Biochemist: The target is the cell division protein BolA from Gammaproteobacteria: MNPQARKQAIIDKLTATLHPIYLDVIDESYQHIGHAGAKDGRSHFAINIVSPVFTDKPKVARHQFIYGALGDLMTTDIHALRIIAAKAPEE

The starting nanobody is: QVQLVESGGGVVQPGRSLRLSCAASGFTSSIRFMGWYRQAPGKQRELVARIFIYNGITNYADSVKGRFTISRDNSKNTMYLQMNSLKPEDTAVYYCAAIAQNSGNEYKPYWGQGTQVTVSS

Predicted structure:
């Protein structure tokens, strides 16, 4: 899967499950090429997300909603996922 | 050194049971979920069962519901898959997988090397 298609798949999964009012998915893969090798350096993503699903949930639960929503992508297509922020709308 | 080591695979007759184990070692970060995947010859790797560590929620593939049970021993960092009423269709290499949180807010997948399960008469 090419990098843009992988990014779009992540967006689609999070949108379908978590219904975010704000979502930013950042491809960080090339930032890690120098030490991890070219193949493994492509699949680093960071996300910022605001979703009503996170209301009254602790951070651990919010993060579980995120990597749970990604499903198989989390294990097969993502080498590292960084969650920059996971907020409820009122936050 | 981070490792996931599967054991318990083998050759069994249809209708019999097997119990797979996955021992996790070398993790300095928090494991957030563990799961079993399988890959049959000529097929893509598919999720069989997973367990989330935070709240113990489990998910199963439809093809194994009611027959397979995933569980975890928190004290030993070991995950199990109890496989009952095995069918020839369950023949595959079974892989242990984990998602771990390293320091900060980063999550990474880890895989074992696989254990063969063969169900035939």

Structural biologist: All the structures and binding effects here come from computation, not measurement.

Biochemist: The first trial is P109L, in the binder's CDR3. How does it fare?

Structural biologist: It comes out far behind the starting design in the prediction. The proline rests against target T75 and H79, whereas the leucine variant cannot be placed reliably on the target. Proline's compact ring may suit a tight space or hold the loop in shape, and it stays.

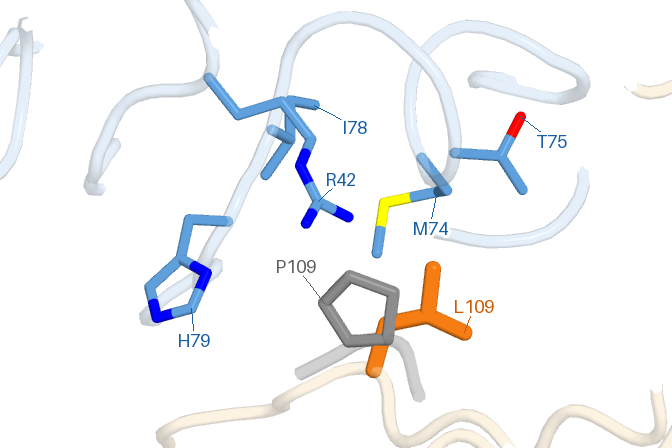
P109L beside target R42, M74, T75, I78 and H79, with the old side chain gray, the new one orange and target residues blue. Throughout, dashed lines are the polar contacts of just the one model drawn; the text counts only contacts that most of the models share.

Biochemist: What about I57H, in CDR2?

Structural biologist: Predicted binding is about the same. The isoleucine only grazes target Q64, and histidine finds no lasting partner. Binder Y54 picks up a contact with that glutamine, without evident benefit, so the change is not kept.

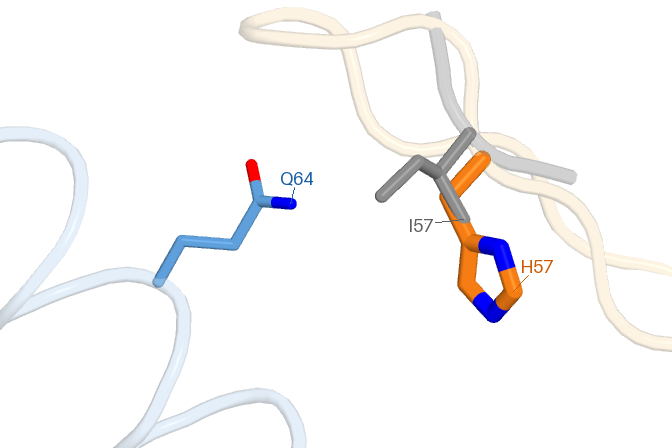
I57H, shown with target Q64.

Biochemist: And F52I, in the same loop?

Structural biologist: That is predicted to bind worse. The phenylalanine lies across Q64, Y67 and G68 on a target helix. Isoleucine maintains none of those contacts, and binder N55 also loses its hydrogen bond to target Q64. A glycine leaves an open patch on a helix, which a broad ring probably covers better than a shorter, branched side chain. F52 stays.

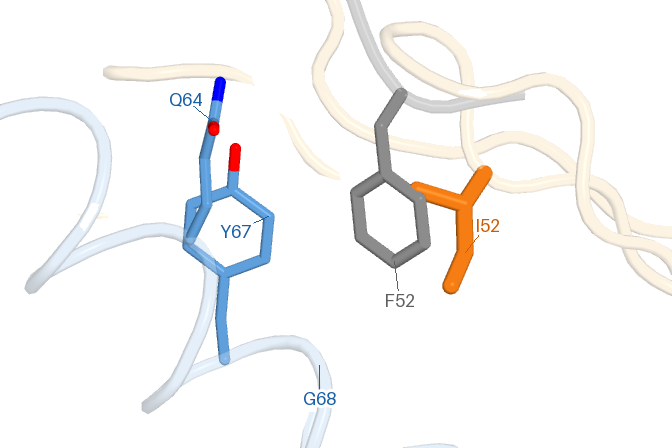
F52I, shown with target Q64, Y67 and G68.

Biochemist: Back at position 57, what does I57L do?

Structural biologist: It leaves the prediction essentially level. Leucine, like histidine, gives up the faint touch on target Q64, which suggests that this contact contributes little. The starting design remains the best design so far.

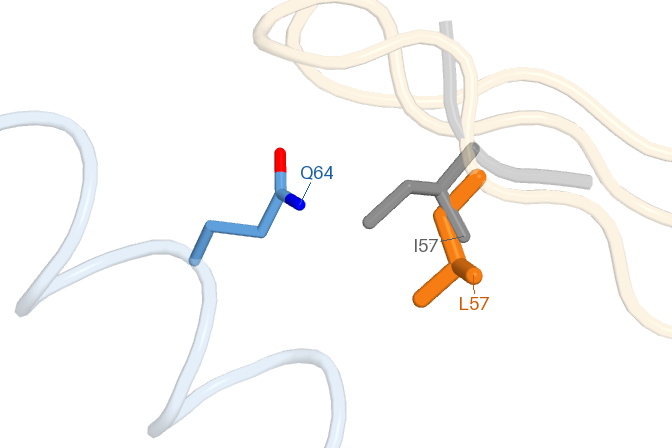
I57L, with target Q64 drawn.

Biochemist: How does E106I, in CDR3, turn out?

Structural biologist: The modelled interface improves. The glutamate sits against target A80, while isoleucine lies against R82, further along the same strand. Isoleucine favors an extended backbone and can nestle against the hydrocarbon stem of an arginine, either of which could help here. Binder N105 loses a hydrogen bond to the backbone of target I83, but E106I is carried forward despite that.

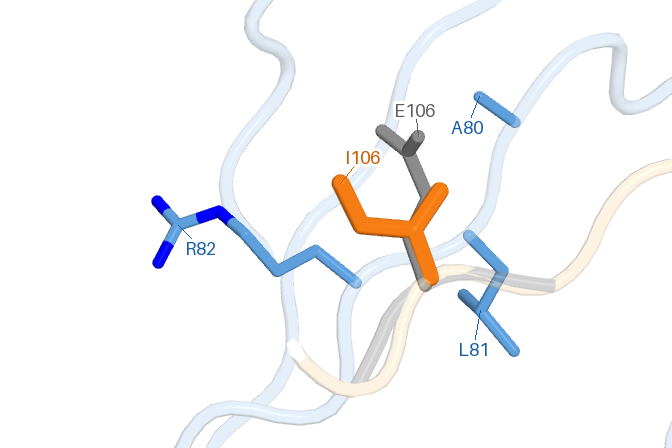
E106I alongside target A80, L81 and R82.

Biochemist: With that in place, what happens with N102T?

Structural biologist: There is no real predicted difference. Neither asparagine nor threonine at this CDR3 position keeps in touch with the target. Binder N105 regains its hydrogen bond to the backbone of target I83 and settles against that residue, but no advantage follows, and N102 is retained.

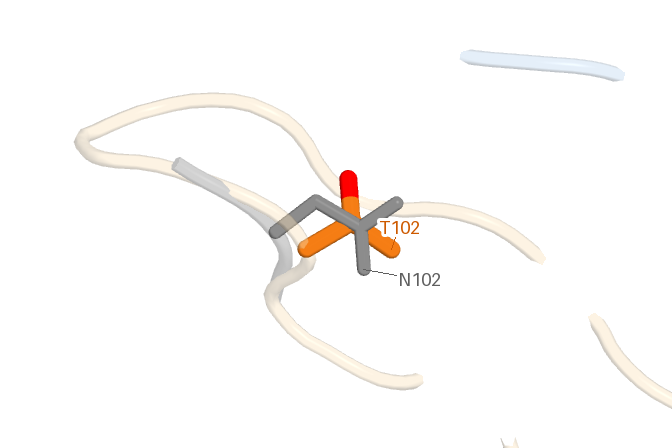
N102T, with no target residue near enough to draw.

Biochemist: What does P109W do?

Structural biologist: It brings a large predicted loss. In the best design so far, the proline is tucked against target T75, I78 and H79. With tryptophan, no dependable binding arrangement emerges. Both an aliphatic and an aromatic replacement fare badly, so the likely requirement is proline's small size, its backbone constraint, or both. The change is dropped.

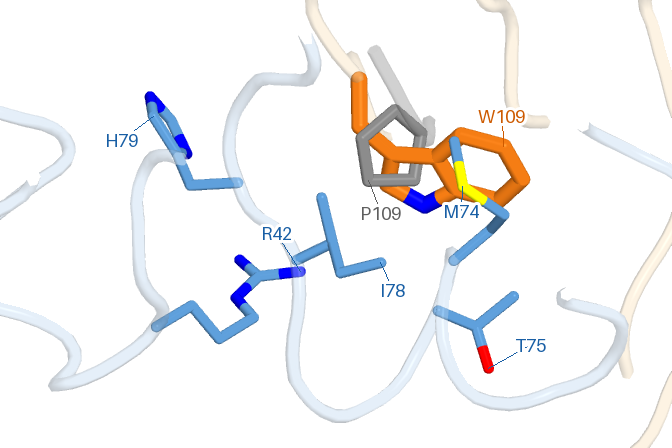
P109W among target R42, M74, T75, I78 and H79.

Biochemist: And Y107I, also in CDR3?

Structural biologist: That variant is predicted to bind far more weakly. The tyrosine hydrogen-bonds to target H63 and fits against H63, Y67 and I83, while its backbone pairs with that of target L81. It thus bridges a helix and a strand. The isoleucine variant's placement is too uncertain to read contacts from, but it presumably lacks both the reach and the polar tip for this role. Y107 stays.

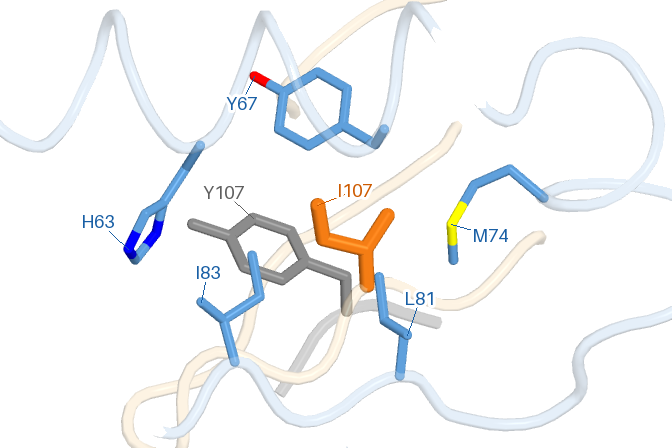
Y107I, laid onto the earlier design's pose, with target H63, Y67, M74, L81 and I83.

Biochemist: Moving to CDR1, how does F33V compare?

Structural biologist: It comes out ahead in the prediction. Phenylalanine touches target Y67 and T75, and valine keeps only Y67. Binder N105 also gains contact with target I83, although the same contact came with N102T to no effect. The contacts therefore don't explain the gain well; perhaps the smaller hydrophobic side chain relieves crowding. F33V joins E106I in the best design so far.

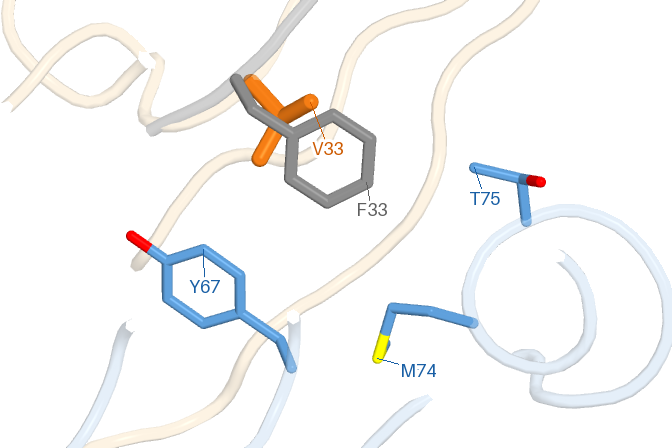
F33V, shown with target Y67, M74 and T75.

Biochemist: What comes of Q101E, in CDR3?

Structural biologist: Predicted binding hardly moves. The glutamine just brushes target H63, and glutamate makes no persistent contact. The added negative charge seems to find no partner, and the change is left out.

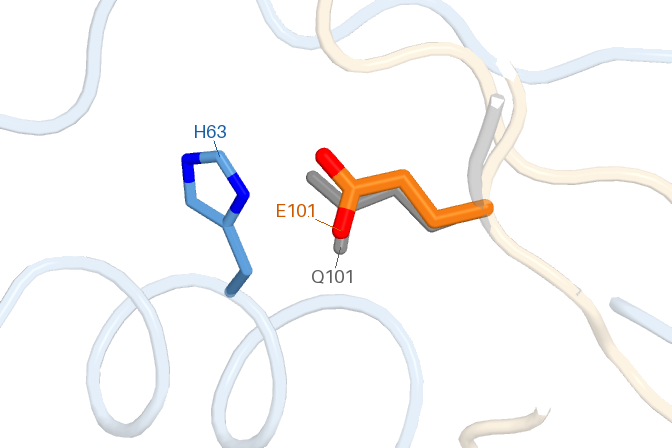
Q101E, with target H63 drawn.

Biochemist: And S103P, a little further along?

Structural biologist: It is predicted to bind more tightly. Neither serine nor proline holds a contact with the target, so the contacts offer no explanation. Proline restricts the backbone and might steady CDR3 in its binding shape, though that is an inference. S103P is carried forward with F33V and E106I.

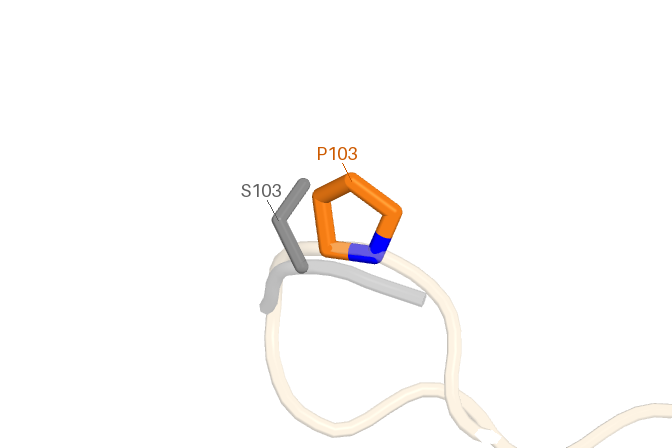
S103P, with no target residue close enough to appear.

Biochemist: Returning to CDR2, what about F52N?

Structural biologist: The modelled interface deteriorates. Where the ring covers target Q64, Y67 and G68, asparagine only skims Q64 and Y67, and binder N55 again loses its hydrogen bond to target Q64. A smaller polar residue and a smaller hydrophobic one both fall short, which suggests that the aromatic surface matters and may help position N55. Phenylalanine is kept.

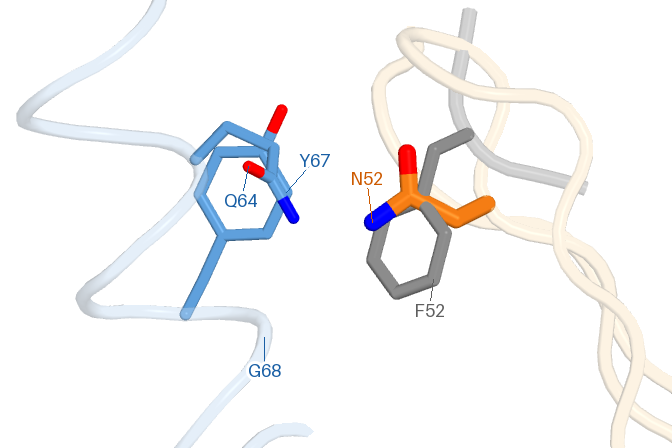
F52N beside target Q64, Y67 and G68.

Biochemist: How does R32G, in CDR1, fare?

Structural biologist: It falls far behind in the prediction. The arginine leans against target Y67, whereas glycine makes a backbone hydrogen bond to it. That bond apparently cannot replace a long side chain lying against the tyrosine, and glycine may also loosen the loop. R32 stays.

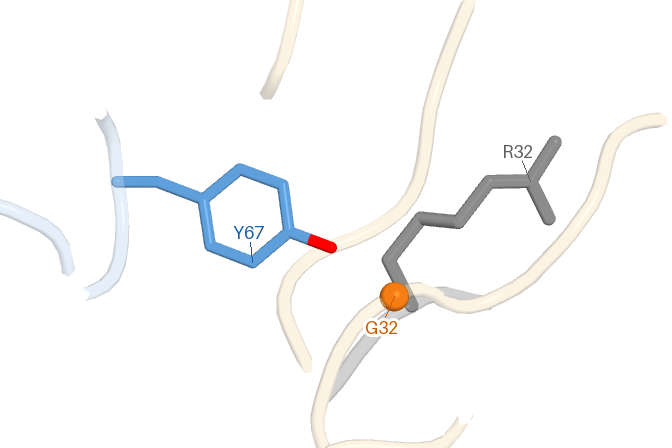
R32G, shown with target Y67.

Biochemist: What is the effect of I99V, in CDR3?

Structural biologist: The two designs are roughly tied in the prediction. Isoleucine reaches target M74 and T75, while the shorter valine meets only M74. Hydrophobic contact with the methionine may be enough here, but with nothing gained, isoleucine remains.

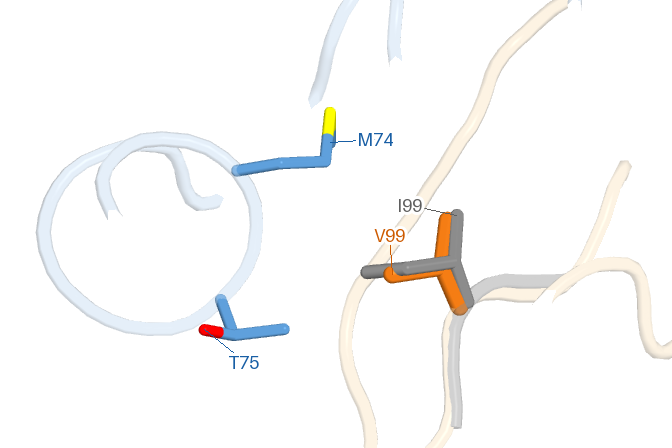
I99V next to target M74 and T75.

Biochemist: And K108Y?

Structural biologist: That is a predicted loss. Lysine and tyrosine both contact target A80, and the visible difference lies elsewhere. In the best design so far, binder R50 touches target G71 and forms a salt bridge with target D72, and both interactions disappear in the variant. The bulky ring may shift how the nanobody sits. Lysine is retained.

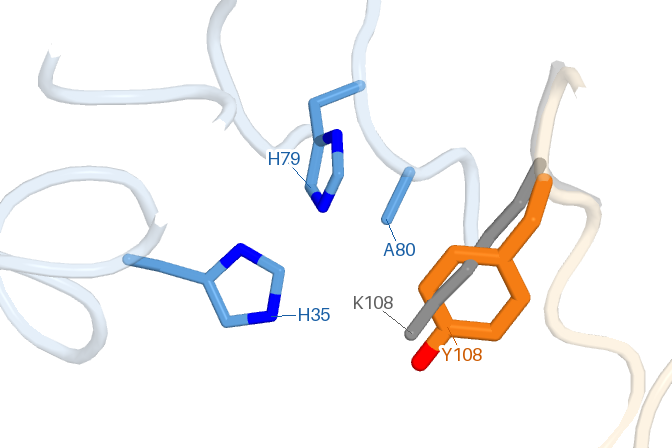
K108Y, with target H35, H79 and A80 drawn.

Biochemist: What does I106V do?

Structural biologist: It is predicted to bind about as well. Valine lies against target R82 just as isoleucine does, so either branched hydrophobic residue seems to suit this spot along the strand. Isoleucine stays.

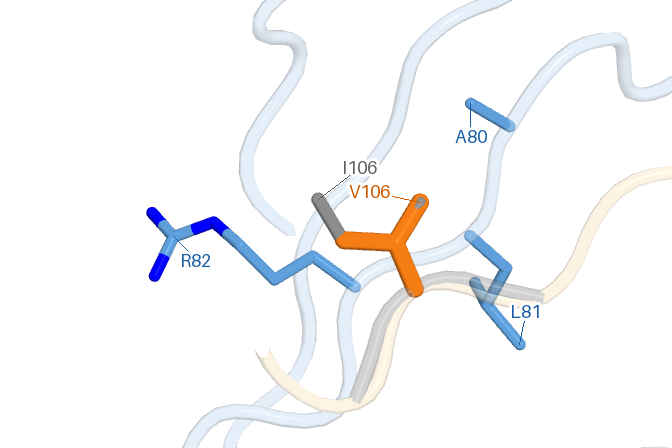
I106V alongside target A80, L81 and R82.

Biochemist: Which design ranks highest overall?

Structural biologist: The one carrying F33V/S103P/E106I, which is predicted to bind far better than the start and has a confidently modelled interface. Its sequence is: QVQLVESGGGVVQPGRSLRLSCAASGFTSSIRVMGWYRQAPGKQRELVARIFIYNGITNYADSVKGRFTISRDNSKNTMYLQMNSLKPEDTAVYYCAAIAQNPGNIYKPYWGQGTQVTVSS

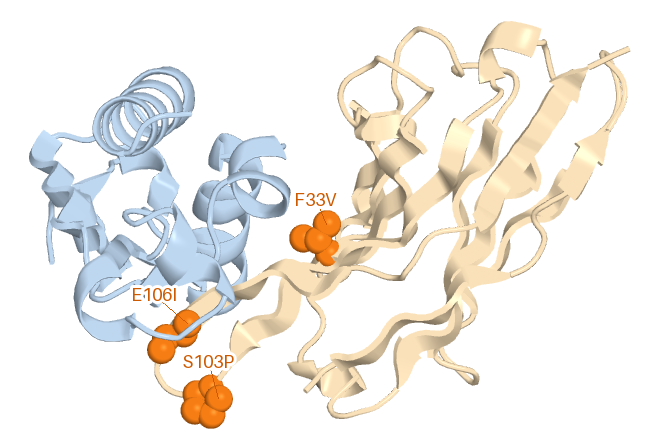
The whole final complex, with the target pale blue, the binder pale orange and the side chains of F33V/S103P/E106I as orange spheres.

Biochemist: So what does this target want from a binder?

Structural biologist: The predictions favor a binder that covers the helical surface around target Y67 and T75 while running CDR3 along the neighboring strand. On the binder, that means tyrosine at 107 to bridge helix and strand, phenylalanine at 52 to lie over the helix, arginine at 32 against target Y67, and a compact proline at 109. They also favor a small hydrophobic valine at 33, isoleucine or valine at 106 beside target R82, and proline at 103, possibly for loop shape.

Polar contacts complete the modelled interface: binder Y37 bonds to target D72 and T75, binder R50 to target D72, binder N55 to target Q64, binder N105 to target K59 and the I83 backbone, and binder W111 to the target T75 backbone. No trial changes those positions, so their individual worth is unknown.

Binder positions 57, 99, 101 and 102 tolerate the substitutions tried without benefiting. The changes to avoid, on these predictions, are trading the rings at 52 or 107 for smaller side chains, removing the side chain at 32, replacing the proline at 109 with something larger, and putting tyrosine at 108.